# Mutations in a minibinder against a molybdopterin dinucleotide-binding domain-containing protein

The target is a molybdopterin dinucleotide-binding domain-containing protein from the Asgard group.

Target sequence: MNDEGVNVVLTSGRTLKQGRGMELGKLNQEYIDAVAICEIDKSTFSALGVEEGDPVRIETTYGSVVVRSALDRRAEPGVAFIPCGPYANVILDSDTSESGMPGFKTMDAKILPAKGESILSTEELLKIMTEGS

Starting binder sequence: SPNFPLEIADRYRRGEVTADEAVALMKRRTEEFLAGFPKGSRRWRRLRNSFYEIIDYSAEAAYERAAQQ

In silico complex, binder last:
């Protein structure tokens, strides 16, 4: 088991799921399901030793976040994708000069297994951002 | 709680406010919240981007529902 993780190029952008309609009283969970996810290539999955849906930790120079993993069969080896949202904002550079609508962004990241770790709710994540801890 | 945009969207879903009222309230609460942080700081930027991404998601859902009838 490789505990040092796998280096990838992390990309980000908007997804089609960000326009989904509301469920009765469940908007928070629908949002988490849509944006607390990292799509990664098959070779990285093999190197991590995790299965689809397992939580993974993504680390960059800006921070660290736990999200759900998903296989992207079309991804190039060593390339990962995280949707725009508060989870991505923990680990990506914040751009204050634009509308807050990121275009195509890339940066170096490390993905590690996070078995047994919980994905924070949006409330928990925003609270941590507020407190700066 | 910093989760007020999603909480306001739930109020809209429950019929407690209109779609326009919900979006206006989300934005007003966000600007009031952000005023407590140094403008342009890293914390301010991450929070601002996160809140407005959540608001955009919530507003699209609310307006789609209102238009659909």
């Amino acid at each position: 088991m490789n505990d040092e993780g796998v280096n990838v190029v992390l990309t980000s952008g908007r997804t089609l799921k960000q326009g989904r309609g509301m469920e009765l009283g469940k908007l928070n969970q629908e949002y988490i399901d849509a944006v607390a996810i990292c799509e990664i290539d098959k070779s990285t999955f093999s190197a991590l030793g995790v299965e689809e849906g397992d939580p993974v930790r993504i680390e960059t120079t800006y921070g660290s976040v736990v999200v759900r993993s998903a296989l992207d069969r079309r991804a190039e080896p060593g390339v990962a994708f995280i949707p725009c949202g508060p989870y991505a904002n923990v680990i990506l550079d914040s751009d204050t000069s634009e509308s807050g609508m990121p275009g195509f962004k890339t940066m170096d990241a490390k993905i590690l297994p996070a078995k047994g770790e919980s994905i924070l709710s949006t409330e928990e994540l925003l609270k941590i951002m507020t407190e700066g801890s | 709680s910093p989760n007020f945009p999603l909480e306001i969207a739930d109020r809209y879903r429950r019929g407690e406010v209109t779609a326009d009222e919900a979006v206006a309230l989300m934005k007003r609460r966000t600007e009031e919240f952000l005023a407590g942080f140094p403008k342009g700081s890293r914390r301010w930027r991450r929070l601002r981007n996160s809140f407005y991404e959540i608001i955009d998601y919530s507003a699209e859902a609310a307006y789609e529902r209102a238009a659909q009838q």

All structures and binding outcomes here are computed predictions, not measurements.

1. Problem: Does A61H disrupt the binder's association with the target? Solution: No, predicted association is about the same, and the starting design stays. In binder helix 3, A61 rests against target M22. Histidine instead meets target G19 and hydrogen-bonds to its backbone, while binder Y12 and R45 lose contacts. The gains and losses may cancel.

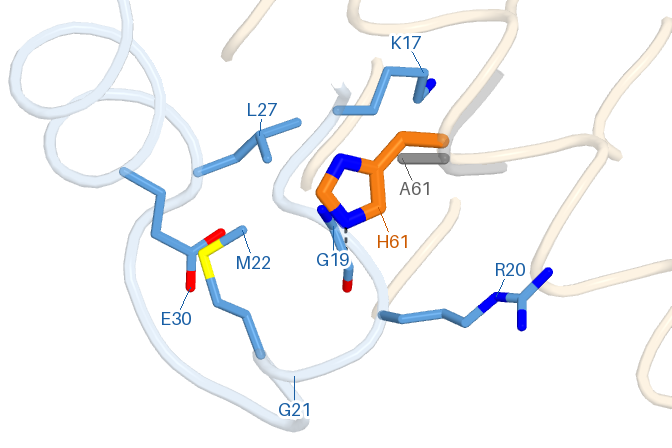
A61H, with the old side chain gray, the new one orange and target residues, including G19 and M22, blue. These views use one predicted model apiece and draw its polar contacts as dashes; the discussion ignores those that don't recur across predictions.

2. Problem: Does the P2S variant bind more tightly or more loosely than the best design so far? Solution: Neither; it is predicted to bind about as well and is not kept. P2, in the binder's opening loop, lies against target L126 and K127, whereas serine only grazes target E123. The proline's packing seems to contribute little.

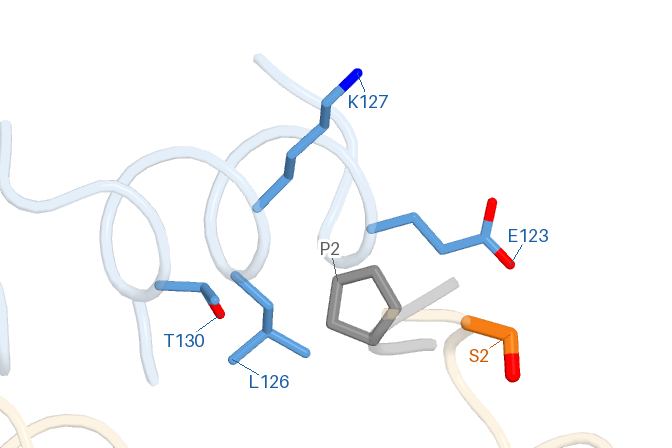
P2S beside target E123, L126 and K127.

3. Problem: Will P2E with L47S let the binder engage the target more strongly? Solution: No, far less strongly in the prediction, and both are dropped. Binder P2 contacts target L126 and K127, and L47, in helix 3, contacts target M129 and T130. The variant cannot be placed reliably, so its contacts are unknown. Losing leucine's hydrophobic bulk is a plausible cause, but neither mutation is tested alone.

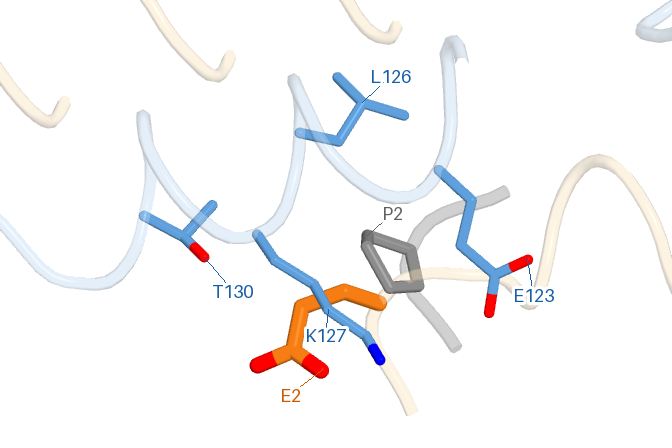
P2E near target E123, L126 and K127.

4. Problem: Is the variant with R43Y and R46F better, worse or tied? Solution: Worse in predicted binding, so both arginines stay. In binder helix 3, R43 leans on target T130 and R46 hydrogen-bonds to the backbone of target N89. Rigid rings may be poor substitutes for these flexible, charged side chains, though the variant's position is too uncertain to show what changes.

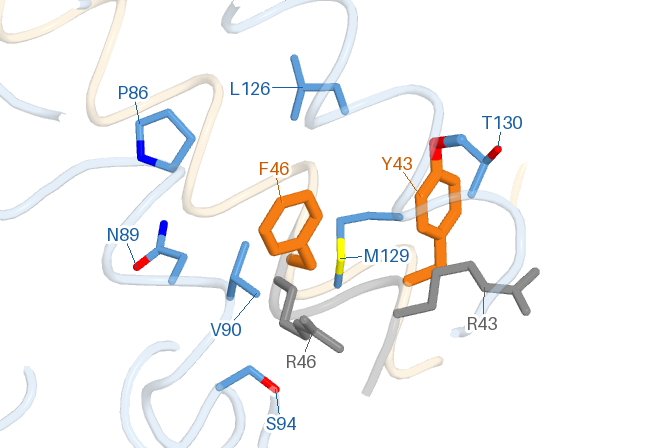
R43Y and R46F with target N89, V90, M129 and T130.

5. Problem: Tighter or looser binding after E53D with E64S? Solution: Tighter, as modelled, and both helix 3 mutations are carried forward. D53 keeps glutamate's hydrogen bonds to target N89 and the G85 backbone, while position 64 gives up a glancing contact with target G19. Binder N3 gains a hydrogen bond to target N28, and binder L6 reaches target Y31. The shorter acid may seat the helix better, but the credit belongs to the pair.

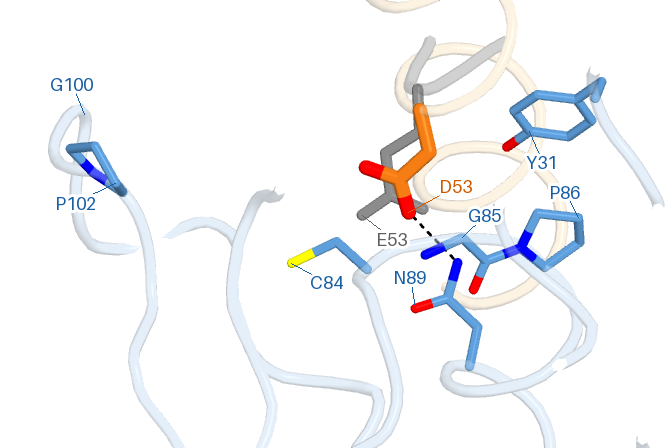
E53D among target G85, P86 and N89.

6. Problem: Does the variant with R29K and I54T retain, exceed or fall short of the binding of the best design so far? Solution: It falls short in the prediction and is set aside. Position 29, in binder helix 2, has no lasting target contact either way. Binder I54 fits against target Y31 and P86; threonine hydrogen-bonds to Y31 but loses P86. A polar bond seems a poor trade for that nonpolar packing.

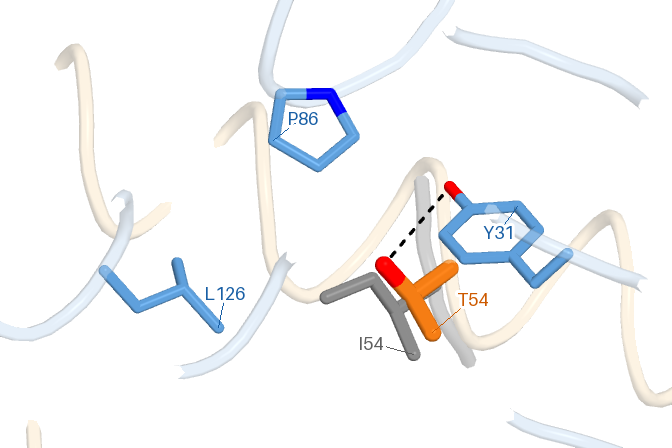
I54T beside target Y31, P86 and L126.

7. Problem: Do P2L and L6F disrupt the binder's association with the target? Solution: No, predicted association is promoted, and both join the best design so far. L2 keeps proline's contacts with target L126 and K127. In helix 1, F6 keeps target L27, N28 and Y31 and adds T122. Binder N3 and D10 gain hydrogen bonds, and binder F51 meets target L126. The larger hydrophobic side chains probably fill this region better together.

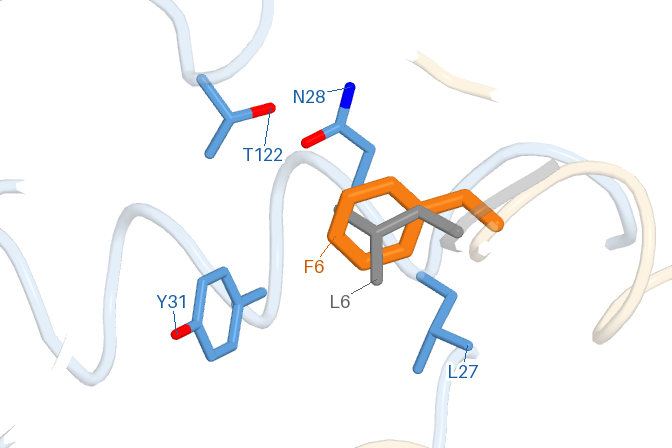
L6F among target L27, N28, Y31 and T122.

8. Problem: Does the variant with S1Y and L47V bind more tightly or more loosely? Solution: Far more loosely, according to the prediction, and neither is kept. At the binder's tip, Y1 lies against target E123, which serine only brushes. V47 still meets target M129 and adds T130. These contacts do not explain the loss. Valine is shorter than leucine and less suited to a helix, which may matter, but S1Y could also contribute.

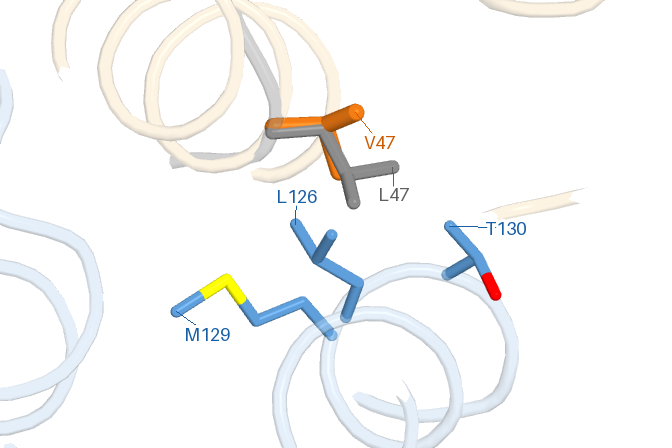
L47V near target L126, M129 and T130.

9. Problem: Will R43K with S64N let the binder engage the target more strongly? Solution: No, about as strongly in the model, so neither is adopted. Lysine reproduces arginine's packing and backbone hydrogen bond at target T130, as suits another long, positive side chain. N64 loses serine's hydrogen bond to target Q18, with no evident cost to the pair.

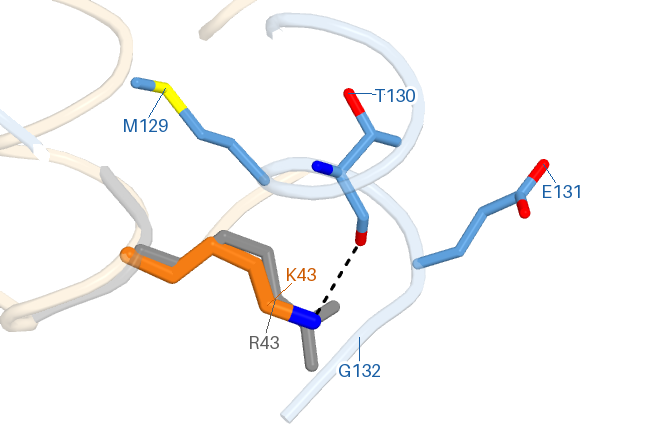
R43K beside target M129, T130 and E131.

10. Problem: Is the variant with R13D and K27R better, worse or tied? Solution: A predicted tie, which leaves the best design so far unchanged. In binder helix 1, R13 only skims target M22 and L24, and aspartate touches the same loop just as lightly. Binder position 27, in helix 2, makes no stable target contact. Such light involvement may be why even a charge reversal is tolerated.

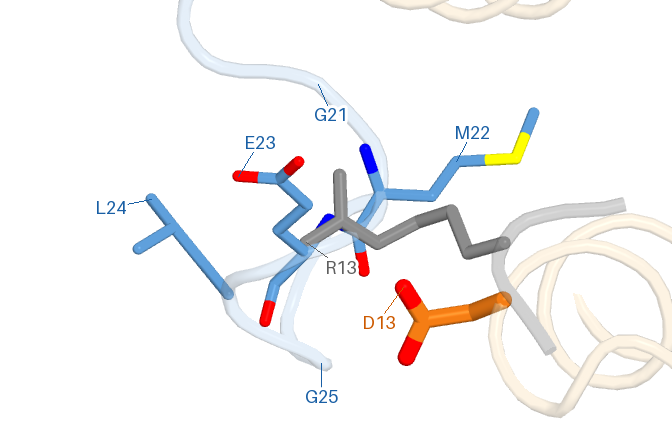
R13D along the target loop from G21 to G25.

11. Problem: Tighter or looser binding after A62I? Solution: Tighter in the prediction, and A62I is carried forward. In helix 3, alanine has no consistent target contact, and isoleucine only grazes target L24. However, binder Y12, R46 and Y57 gain contacts with target L24, V90 and M22, respectively, while binder N3 and D10 lose hydrogen bonds. The benefit may be indirect, with the bulkier side chain adjusting how the binder sits.

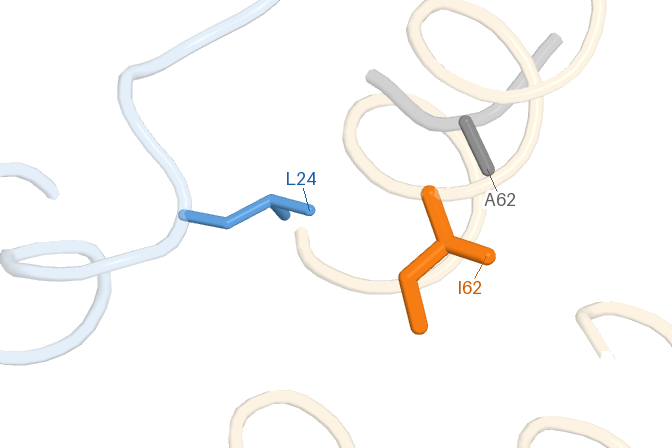
A62I near target L24.

12. Problem: Does the E60G variant retain, exceed or fall short of the binding of the best design so far? Solution: It retains it, as computed, but is not kept. Binder E60, in helix 3, rests on target G19, which glycine hardly reaches, and binder N3 loses its hydrogen bond to target N28. The glutamate side chain appears dispensable.

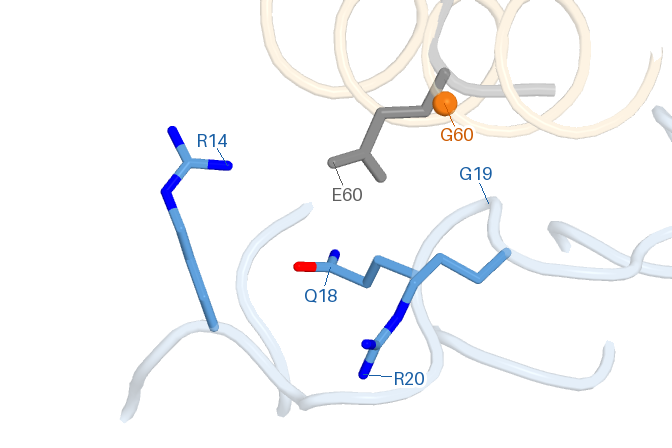
E60G with target R14, Q18, G19 and R20.

13. Problem: Do L2P and N3S disrupt the binder's association with the target? Solution: Yes, predicted association is weakened, so L2 and N3 stay. The restored proline still contacts target L126 and K127 and adds E123. Serine loses asparagine's hydrogen bond to target N28 and most of its contact with E123. Shorter reach in this loop may be responsible, although the E60G variant loses that bond without penalty.

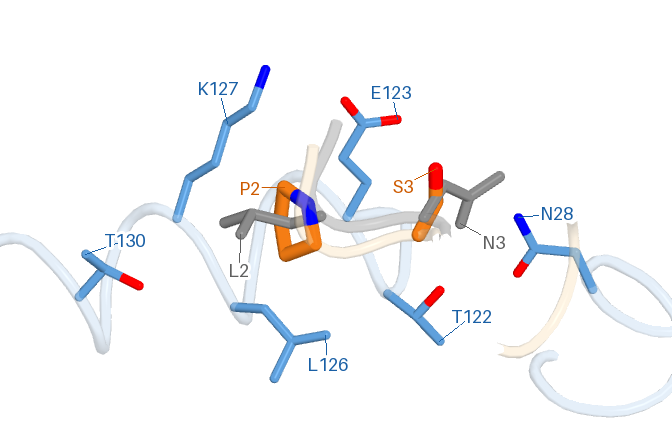
L2P and N3S near target N28, E123, L126 and K127.

14. Problem: Does the variant with R13M and E60D bind more tightly or more loosely? Solution: Neither; it is expected to bind about as well and is left behind. Binder position 13 shifts from target L24 to M22 and E23, and D60 lets go of target G19. Binder D10 and R14 take up contact with target L24 as binder Y12 and R65 lose it, suggesting that this loop accepts several arrangements.

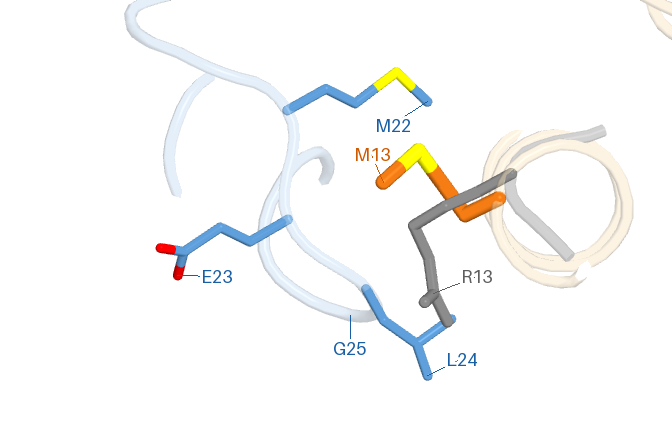
R13M beside target M22, E23, L24 and G25.

15. Problem: Will R13E with F33Y let the binder engage the target more strongly? Solution: No, predicted engagement is about as strong, and neither is kept. E13 lies against target L24 as arginine does, so charge seems unimportant there. In binder helix 2, Y33 exchanges phenylalanine's packing against target T130 for a hydrogen bond, apparently an even trade.

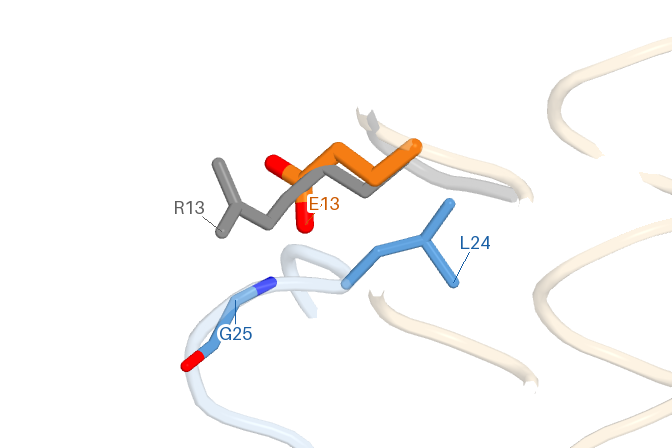
R13E next to target L24 and G25.

16. Problem: Is the L47Y variant better, worse or tied? Solution: Far worse in predicted binding, so leucine stays. Tyrosine keeps target M129, adds L126 and T130, and hydrogen-bonds to the backbones of both. Yet binder F33 and F37 lose target T130, and binder S50 loses target M129. The large ring probably wedges its neighbours away. This lone mutation shows that position 47 is itself sensitive.

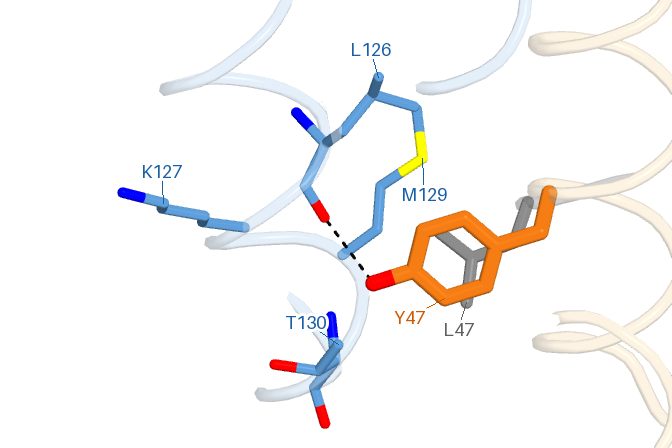
L47Y among target L126, M129 and T130.

17. Problem: Tighter or looser binding after R43K with S58F? Solution: Neither, really, in the prediction, and the pair is not adopted. K43 keeps its hold on target T130 and adds a hydrogen bond to the target G132 backbone. In helix 3, F58 settles against target L27, which serine only skims. Binder Y12, R13 and Y57 lose contacts at target L24 or M22, perhaps offsetting these gains.

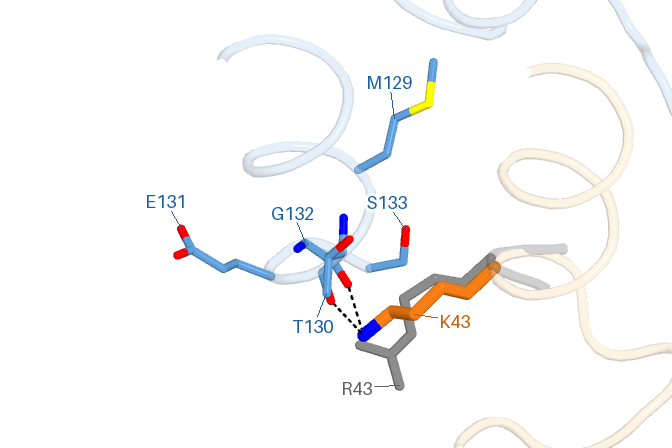
R43K beside target T130, E131 and G132.

18. Problem: Does the A66E variant retain, exceed or fall short of the binding of the best design so far? Solution: It is predicted to retain it, and alanine stays. Near the end of binder helix 3, neither side chain holds a target contact, which likely explains the tolerance. Binder R46 gains a hydrogen bond to the backbone of target N89 without evident benefit.

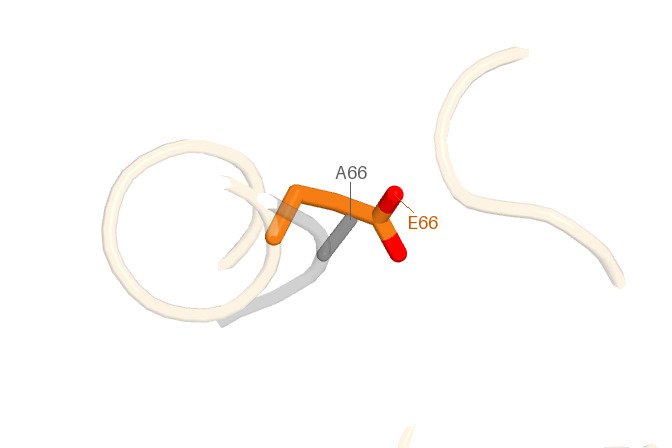
A66E, with no target residue close enough to be drawn.

19. Problem: Do R13T and I54L disrupt the binder's association with the target? Solution: No, predicted association is essentially unaffected, and neither is carried forward. T13 only brushes target M22 and L24, where arginine rests on L24. L54 keeps isoleucine's contacts with target Y31 and P86. Alongside the I54T variant, this suggests that hydrophobic bulk matters more here than exact branching.

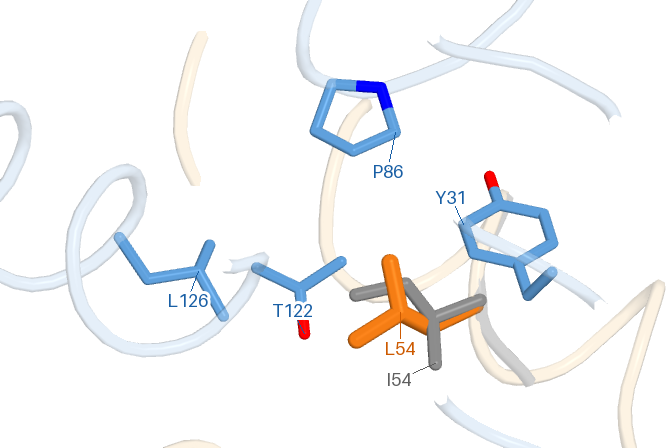
I54L with target Y31, P86, T122 and L126.

The best design overall is variant 11, which carries P2L, L6F, E53D, A62I and E64S. It is predicted to bind far better than the starting design, with a confidently modelled interface.

Final binder sequence: SLNFPFEIADRYRRGEVTADEAVALMKRRTEEFLAGFPKGSRRWRRLRNSFYDIIDYSAEAIYSRAAQQ

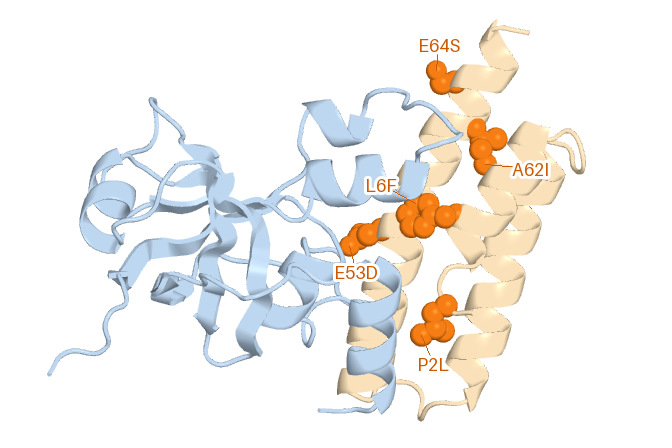
The final complex, with the target pale blue, the binder pale orange and side chains that differ from the start as orange spheres.

What does this target want from a binder? The predictions favor well-fitted hydrophobic side chains along helix 3. Leucine at binder position 47, against target M129, is the clearest preference: tyrosine alone is very costly, as are the paired variants containing serine or valine. Binder position 54 takes isoleucine or leucine against target Y31 and P86. Near the binder's N terminus, the favored combination is L2 against target L126 and K127, N3 hydrogen-bonded to target N28, and an aromatic F6 reaching target Y31 and T122. Isoleucine is preferred to alanine at binder position 62, despite little direct contact.

Among polar residues, the predictions favor binder D53, tested together with S64, bonding to target G85 and N89. Arginine or lysine suits binder position 43 at target T130. Binder S50 and Y57 also sit in the interface, but no variant tests them, while positions 13, 60, 61 and 66 tolerate the changes tried. The predictions argue against resizing L47, putting a small polar residue at 54, shortening L2 and N3 together, or replacing both R43 and R46 with aromatics. An added hydrogen bond is no assurance of better predicted binding when nearby packing is lost.